# Mutating a minibinder against an N-acetyltransferase

The target is [ribosomal protein bS18]-alanine N-acetyltransferase from unclassified Elusimicrobiota.

Target sequence: MKLQFLPLHHSQVNEVLEIERLSFPEPWSQEMLEREITLMISHFYVAVLENRVVGYGGYWHINDEAHIVNLAVHPDFRSRGYGRALLEFLIRLMESQGVCKAFLEVRKSNLRAQKLYESLGFRVTGMRPNYYNNKEDAILMEKSLTLCTK

Starting binder: MSLLEKFEGNEEAMREFFKELLEEFKEEFRKNPKFRENRKARILLDIAEVMVSNRYPSDRLIEAFERLFNEVIEQSDDDDIDDALIALLRV

The predicted pose of the binder on its target:
Amino acid sequence: MKLQFLPLHHSQVNEVLEIERLSFPEPWSQEMLEREITLMISHFYVAVLENRVVGYGGYWHINDEAHIVNLAVHPDFRSRGYGRALLEFLIRLMESQGVCKAFLEVRKSNLRAQKLYESLGFRVTGMRPNYYNNKEDAILMEKSLTLCTK
Amino acid sequence: MSLLEKFEGNEEAMREFFKELLEEFKEEFRKNPKFRENRKARILLDIAEVMVSNRYPSDRLIEAFERLFNEVIEQSDDDDIDDALIALLRV
Repeated sequence: MKLQFLPLHHSQVNEVLEIERLSFPEPWSQEMLEREITLMISHFYVAVLENRVVGYGGYWHINDEAHIVNLAVHPDFRSRGYGRALLEFLIRLMESQGVCKAFLEVRKSNLRAQKLYESLGFRVTGMRPNYYNNKEDAILMEKSLTLCTK
Repeated sequence: MSLLEKFEGNEEAMREFFKELLEEFKEEFRKNPKFRENRKARILLDIAEVMVSNRYPSDRLIEAFERLFNEVIEQSDDDDIDDALIALLRV
């Protein structure tokens, strides 16, 4: 079976929203997700396996930076390397665009995501106290991209 | 004074600032063809849009916005574009 990465399309929004509700205590709204289809800065993709959305993620490209805004895999498809594959795809896309640094925030309690990001060269650079609605801290992470020409 | 220093972590004040700025951007975008054709101005519009609607605005995004806005002001050769951008600062 071959995993494909496709730009988010309106026809996939409901599948993505289902995964959001299963994955996050504060899921994105339909309006937030649909906006990613139209934003010039957004590079938002779905991971598809046999016509089924199994994951998604994206970033905002601003100047020489990428700001990762979401990354998730359907619970039934986790631990198969799909999250890593999607993130690797996004990083390759950032490199093709001349991005120099990628940034993200991740819940302090989300150790699995932090380990994934670290395995792909992200490093912790700080913390924002009480960042999320439940007052959970955010871990700030950053990756320098090797193809940056500045 | 930087936008981050102006609000000092007051997320509600910052969101209200970007709400007002977004409305000014939309108005200028509608009435000014040179603003619509300016790629950096279109990026600023996108940033303002996400700052208003995102639950968790980031300091990095605010810094990127301010840097890009200052570049637009400093590099503008077009009087129409400068006036439009300066007018947006009056909010």

Every verdict on binding here, like every structure, comes from a computed prediction rather than a measurement.

## Round 1: Val50 to Asn, Ser53 to Pro

The starting binder is the first parent, the design to beat. Its Val50 rests against target Leu39 and Trp60, and its Ser53 hydrogen-bonds to target Arg35. What do asparagine and proline do here?

Prediction: The modelled interaction gets much weaker, and the binder cannot be placed reliably. Proline may disrupt the helix, and polar asparagine probably suits the hydrophobic patch poorly.

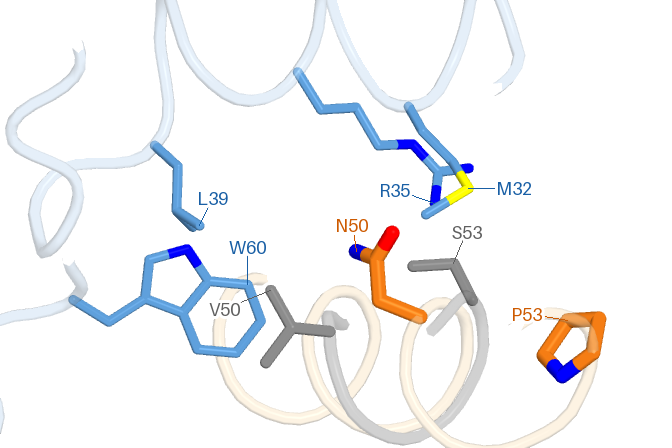
Val50 to Asn and Ser53 to Pro, with old side chains gray, new ones orange, and target Arg35, Leu39 and Trp60 blue. These views use one predicted model apiece and draw its polar contacts as dashes; the text goes by what most predictions agree on, which may be fewer bonds.

## Round 2: Asp46 to Leu, Val50 to Met

Binder Asp46 hydrogen-bonds to the target backbone at Met40 and Ile41, one helical turn from binder Val50. How do two larger hydrophobic residues fare?

Prediction: A much weaker modelled interaction results, with no dependable placement. Leucine's side chain cannot accept hydrogen bonds, a plausible cause, though methionine may contribute.

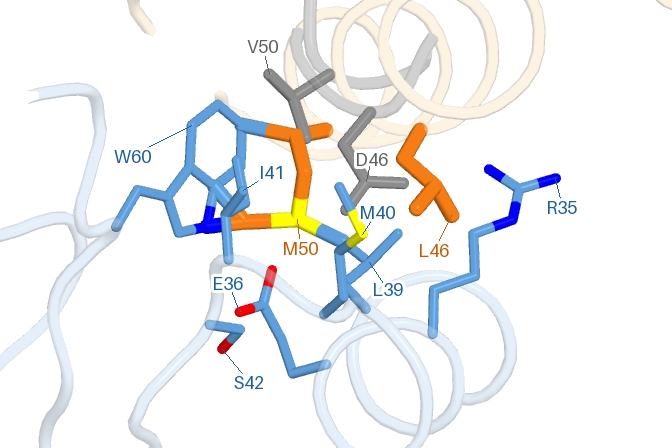
Asp46 to Leu and Val50 to Met beside target Leu39, Met40, Ile41 and Trp60.

## Round 3: Arg60 to Met, Arg67 to Ile

Binder Arg60 lies against target Phe103, and binder Arg67 forms a salt bridge with target Glu65. What follows from removing both charges?

Prediction: The modelled interaction weakens sharply. Met60 still meets Phe103, but Ile67 loses the bridge and only grazes target Asn63. This acidic region appears to favor positive charge.

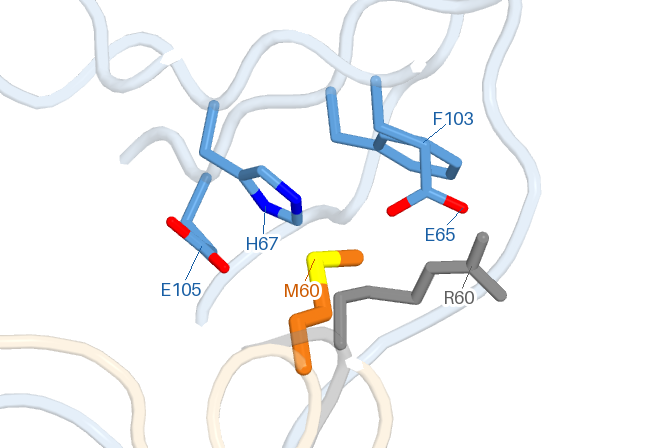
Arg60 to Met near target Glu65, Phe103 and Glu105.

## Round 4: Arg42 to Phe, Tyr56 to Val

Binder Arg42 touches target Met40. Tyr56, in a binder loop, hydrogen-bonds to target Glu26 and Asn133 and nestles against target Tyr131 and Tyr132. What happens when both change?

Prediction: The modelled interaction gets weaker. Phe42 still touches Met40, while Val56 reaches only Tyr131, so the missing tyrosine contacts may contribute.

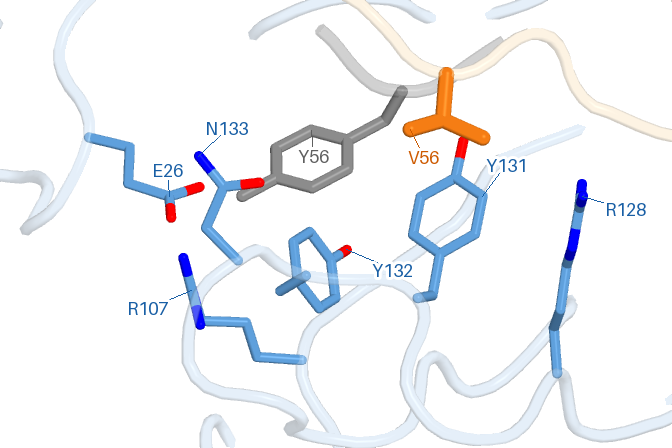
Tyr56 to Val among target Glu26, Tyr131, Tyr132 and Asn133.

## Round 5: Arg42 to Ser, Arg55 to Val

These binder arginines contact target Met40 and Glu26, respectively. Does shortening them matter?

Prediction: It weakens the modelled interaction. Ser42 retains Met40, and Val55 shifts to target Met32. Losing a positive charge near Glu26 could be the cost.

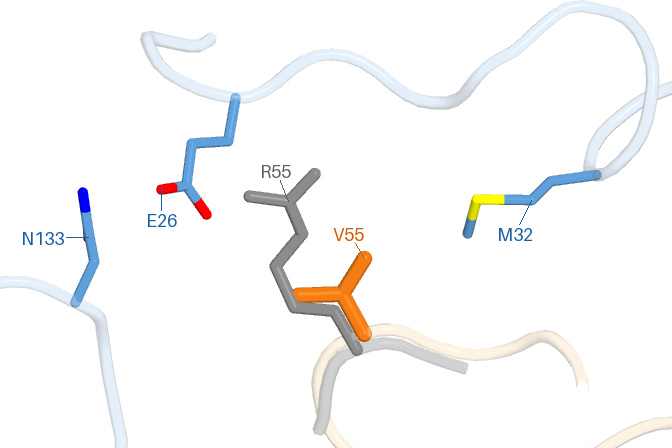
Arg55 to Val with target Glu26, Met32 and Asn133.

## Round 6: Arg55 to Lys, Arg60 to Pro

Binder Arg55 sits against target Glu26, and binder Arg60 against target Phe103. How do lysine and proline compare?

Prediction: The modelled interaction is weaker than the parent's. Lys55 leaves Glu26 and merely brushes target Asn133, while Pro60 keeps Phe103. Lysine's shorter reach or the lost charge at binder position 60 may be responsible.

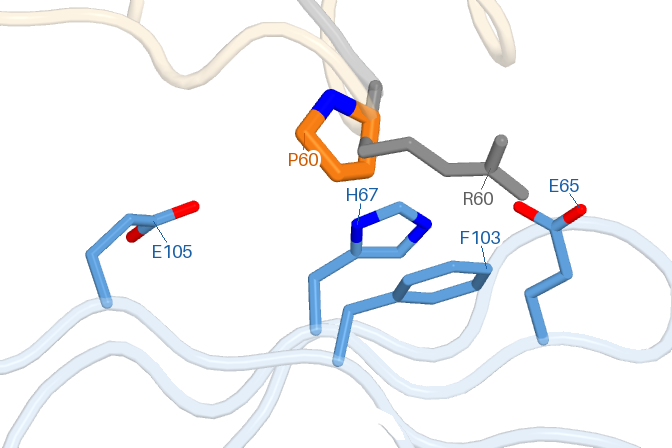
Arg60 to Pro near target His67, Phe103 and Glu105.

## Round 7: Ala13 to Gly, Asp82 to Ala

Both residues lie in binder helices and make no lasting contact with the target. What comes of mutating them?

Prediction: The modelled interaction gets stronger, and this design becomes the parent. Neither new residue engages the target. Binder Tyr56 gains packing against target Glu26 and binder Asp46 loses packing against target Met40, which hardly explains the gain.

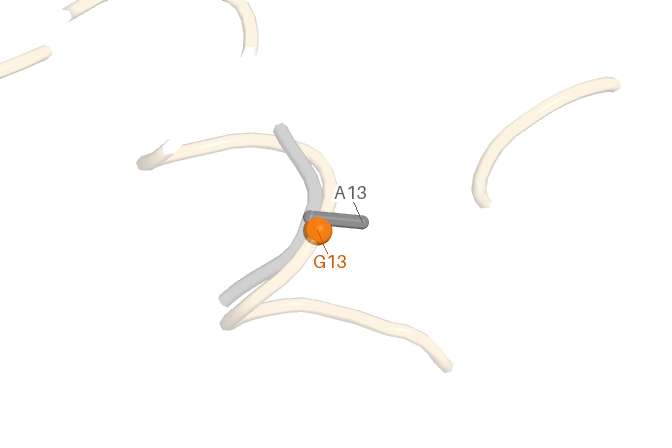
Ala13 to Gly, with no target residue near enough to draw.

## Round 8: Val50 to Met, Asn54 to Trp

Binder Val50 and loop residue Asn54 both lean on target Trp60. What does extra bulk do?

Prediction: It makes the modelled interaction much weaker. Yet Met50 adds target Arg35, and Trp54 adds target Trp28, Met32 and Val69. The contacts do not explain the loss, though crowding is possible.

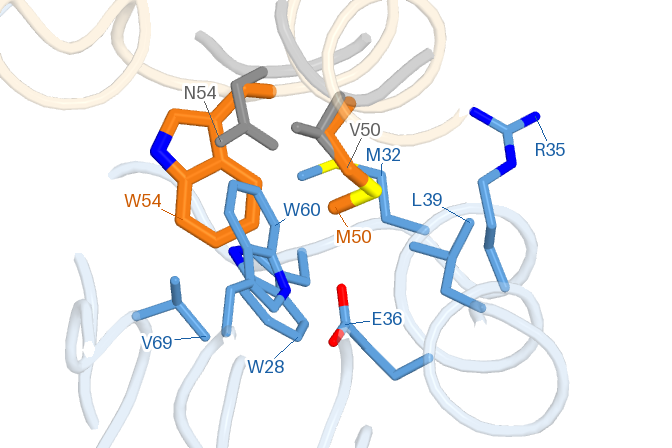
Asn54 to Trp and Val50 to Met among target Trp28, Met32, Arg35 and Trp60.

## Round 9: Ile47 to Thr, Tyr56 to Glu

Binder Ile47 meets target Ile62, while binder Tyr56 spans target Glu26 and Tyr131 through Asn133. How do threonine and glutamate perform?

Prediction: The modelled interaction is about unchanged, and the parent stays. Thr47 still meets Ile62, but Glu56 retains only a backbone hydrogen bond to Tyr131. Tyrosine's many contacts seem dispensable in this pairing.

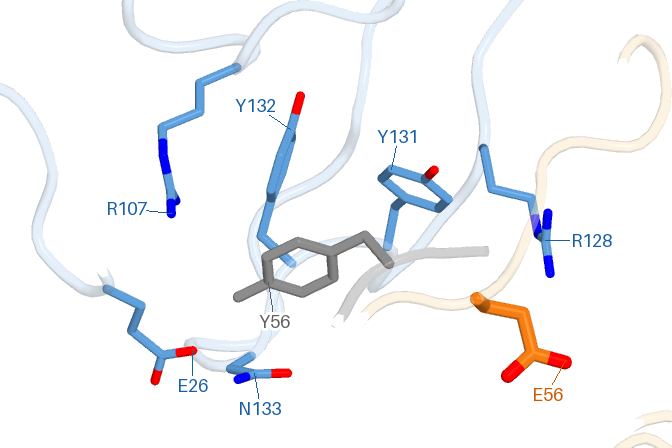
Tyr56 to Glu near target Glu26, Arg107, Arg128 and Tyr131.

## Round 10: Ile43 to Ser, Tyr56 to Val

Binder Ile43 covers target Met40 and Ile41. What if it shrinks along with binder Tyr56, beside the target's Tyr131 loop?

Prediction: A weaker modelled interaction follows. Ser43 scarcely reaches its partners, and Val56 touches only Tyr131. Valine has now accompanied two losses, suggesting that it suits this loop position poorly.

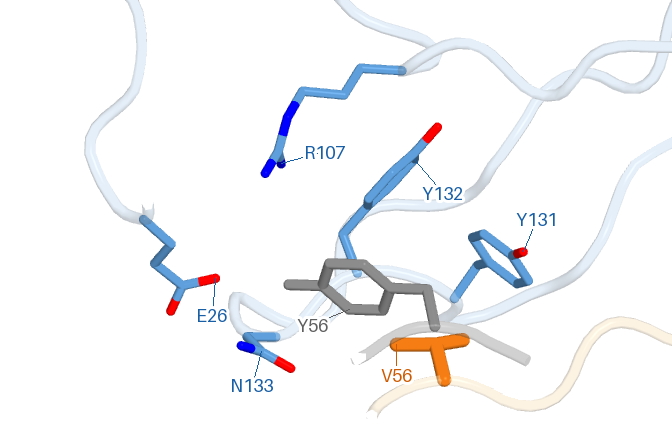
Tyr56 to Val beside target Glu26, Tyr131 and Tyr132.

## Round 11: Ala41 to Ile, Pro57 to Ile

Binder Ala41, in a helix, has no consistent target partner, and binder Pro57, in the loop, skims target Tyr131. What do two isoleucines bring?

Prediction: They strengthen the modelled interaction, and both pass into the new parent. Binder Ile41 still lacks a partner, while Ile57 brushes target Arg128 and Tyr131. Target Arg35 trades its salt bridge with binder Glu49 for contacts with binder Val50 and Asn54, so the benefit may be indirect.

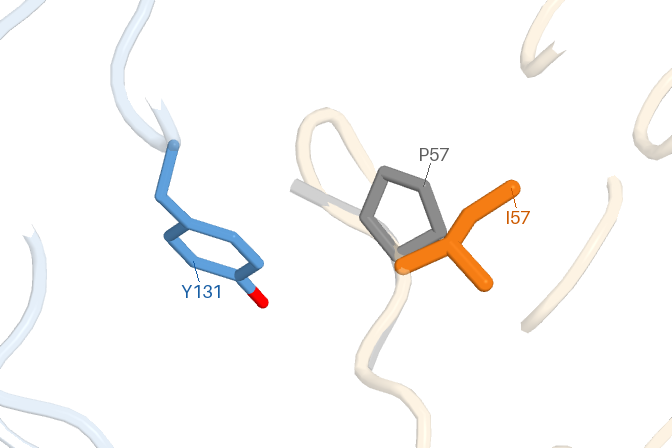
Pro57 to Ile next to target Tyr131.

## Round 12: Asn54 to Met, Ile81 to Val

Binder Asn54 now hydrogen-bonds to target Arg35 and touches target Trp60, whereas binder Ile81 lies off the interface. What does replacing them do?

Prediction: The modelled interaction weakens. Met54 keeps Trp60 but gives up the hydrogen bond, suggesting that a small polar residue fits better here.

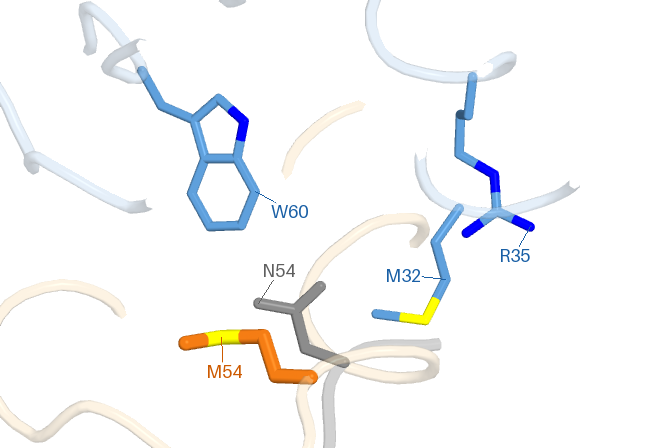
Asn54 to Met with target Met32, Arg35 and Trp60.

## Round 13: Arg60 to Pro, Leu68 to Phe

In this parent, Arg60 contacts target Phe103 and forms a salt bridge with target Glu142. Binder Leu68 just reaches target Asn63. How does this pair of mutations fare?

Prediction: The modelled interaction comes out weaker. Phe68 settles against Asn63 and Pro60 retains Phe103, but the bridge disappears, again pointing to a role for arginine's charge.

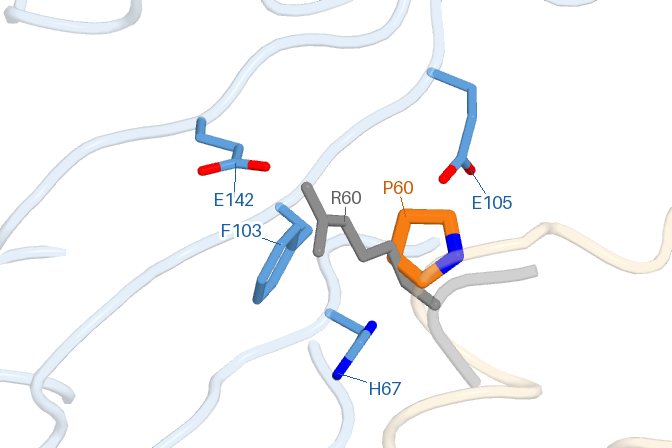
Arg60 to Pro beside target Phe103, Glu105 and Glu142.

## Round 14: Arg39 to Lys, Val50 to Thr

Binder Arg39 lies against target Met40, and binder Val50 against target Arg35 and Trp60. Do two conservative mutations register?

Prediction: Yes, the modelled interaction gets weaker. Lys39 hardly reaches Met40, and Thr50 keeps only Trp60. Reduced packing at either site could account for this.

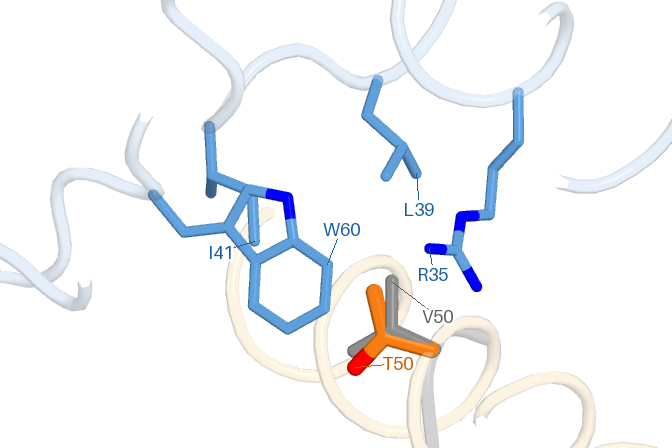
Val50 to Thr near target Arg35, Leu39 and Trp60.

## Round 15: Ile43 to Ser, Ile47 to Thr

Binder Ile43 contacts target Met40 and Ile41, and binder Ile47 contacts target Ile62. What if both become polar?

Prediction: The modelled interaction holds roughly steady, so the parent is kept. Ser43 nearly loses its partners, while Thr47 stays on Ile62. A restored salt bridge from binder Glu49 to target Arg35 may compensate.

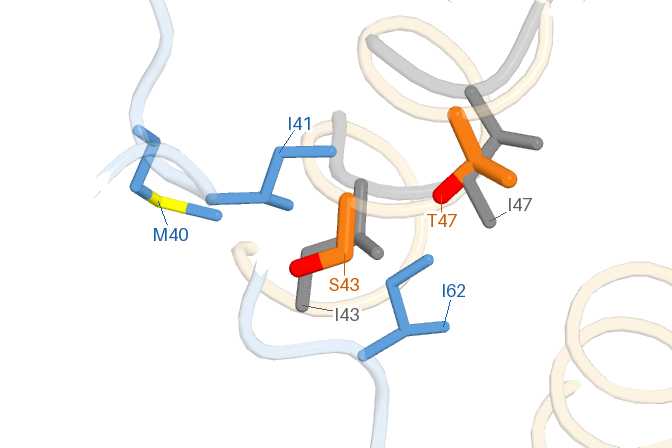
Ile43 to Ser and Ile47 to Thr with target Met40, Ile41 and Ile62.

## The resulting design

The best design comes from round 11 and carries Ala13 to Gly, Ala41 to Ile, Pro57 to Ile and Asp82 to Ala. Its modelled interaction is much stronger than the starting binder's, and its interface is predicted with confidence.

Final binder: MSLLEKFEGNEEGMREFFKELLEEFKEEFRKNPKFRENRKIRILLDIAEVMVSNRYISDRLIEAFERLFNEVIEQSDDDDIADALIALLRV

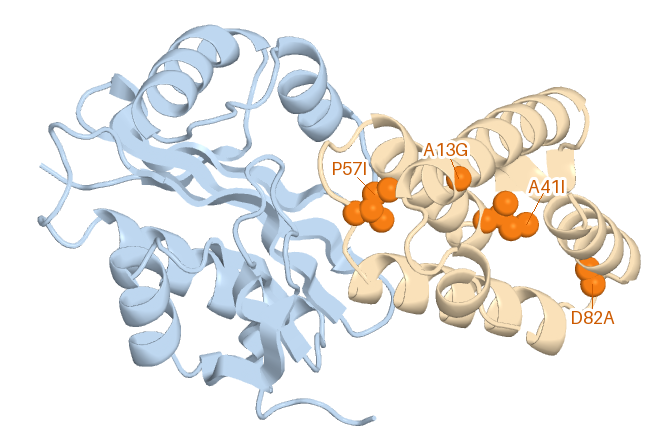
The final complex, with the target pale blue, the binder pale orange and mutated side chains as orange spheres.

## What this target wants from a binder

Mutations always come in pairs here, so preferences at single positions are inferences. Both gains come from changes outside the main contacts.

Along the binder's interface helix, the predictions favor Asp46 to accept hydrogen bonds from the target backbone and compact, hydrophobic Val50 against target Trp60. Binder positions 43 and 47 can tolerate smaller polar residues.

In the binder loop, they favor small, polar Asn54 by target Arg35 and long, positive Arg55 by target Glu26. Binder Tyr56 engages the target's Tyr131 loop, although glutamate is tolerated in one pairing. In the next helix, they favor positive Arg60 and Arg67 opposite target Glu142 and Glu65.

The predictions argue against replacing binder Val50, adding bulk at 54, placing valine at 56, putting proline into the interface helices or removing those two salt bridges. More contacts alone do not ensure a stronger modelled interaction.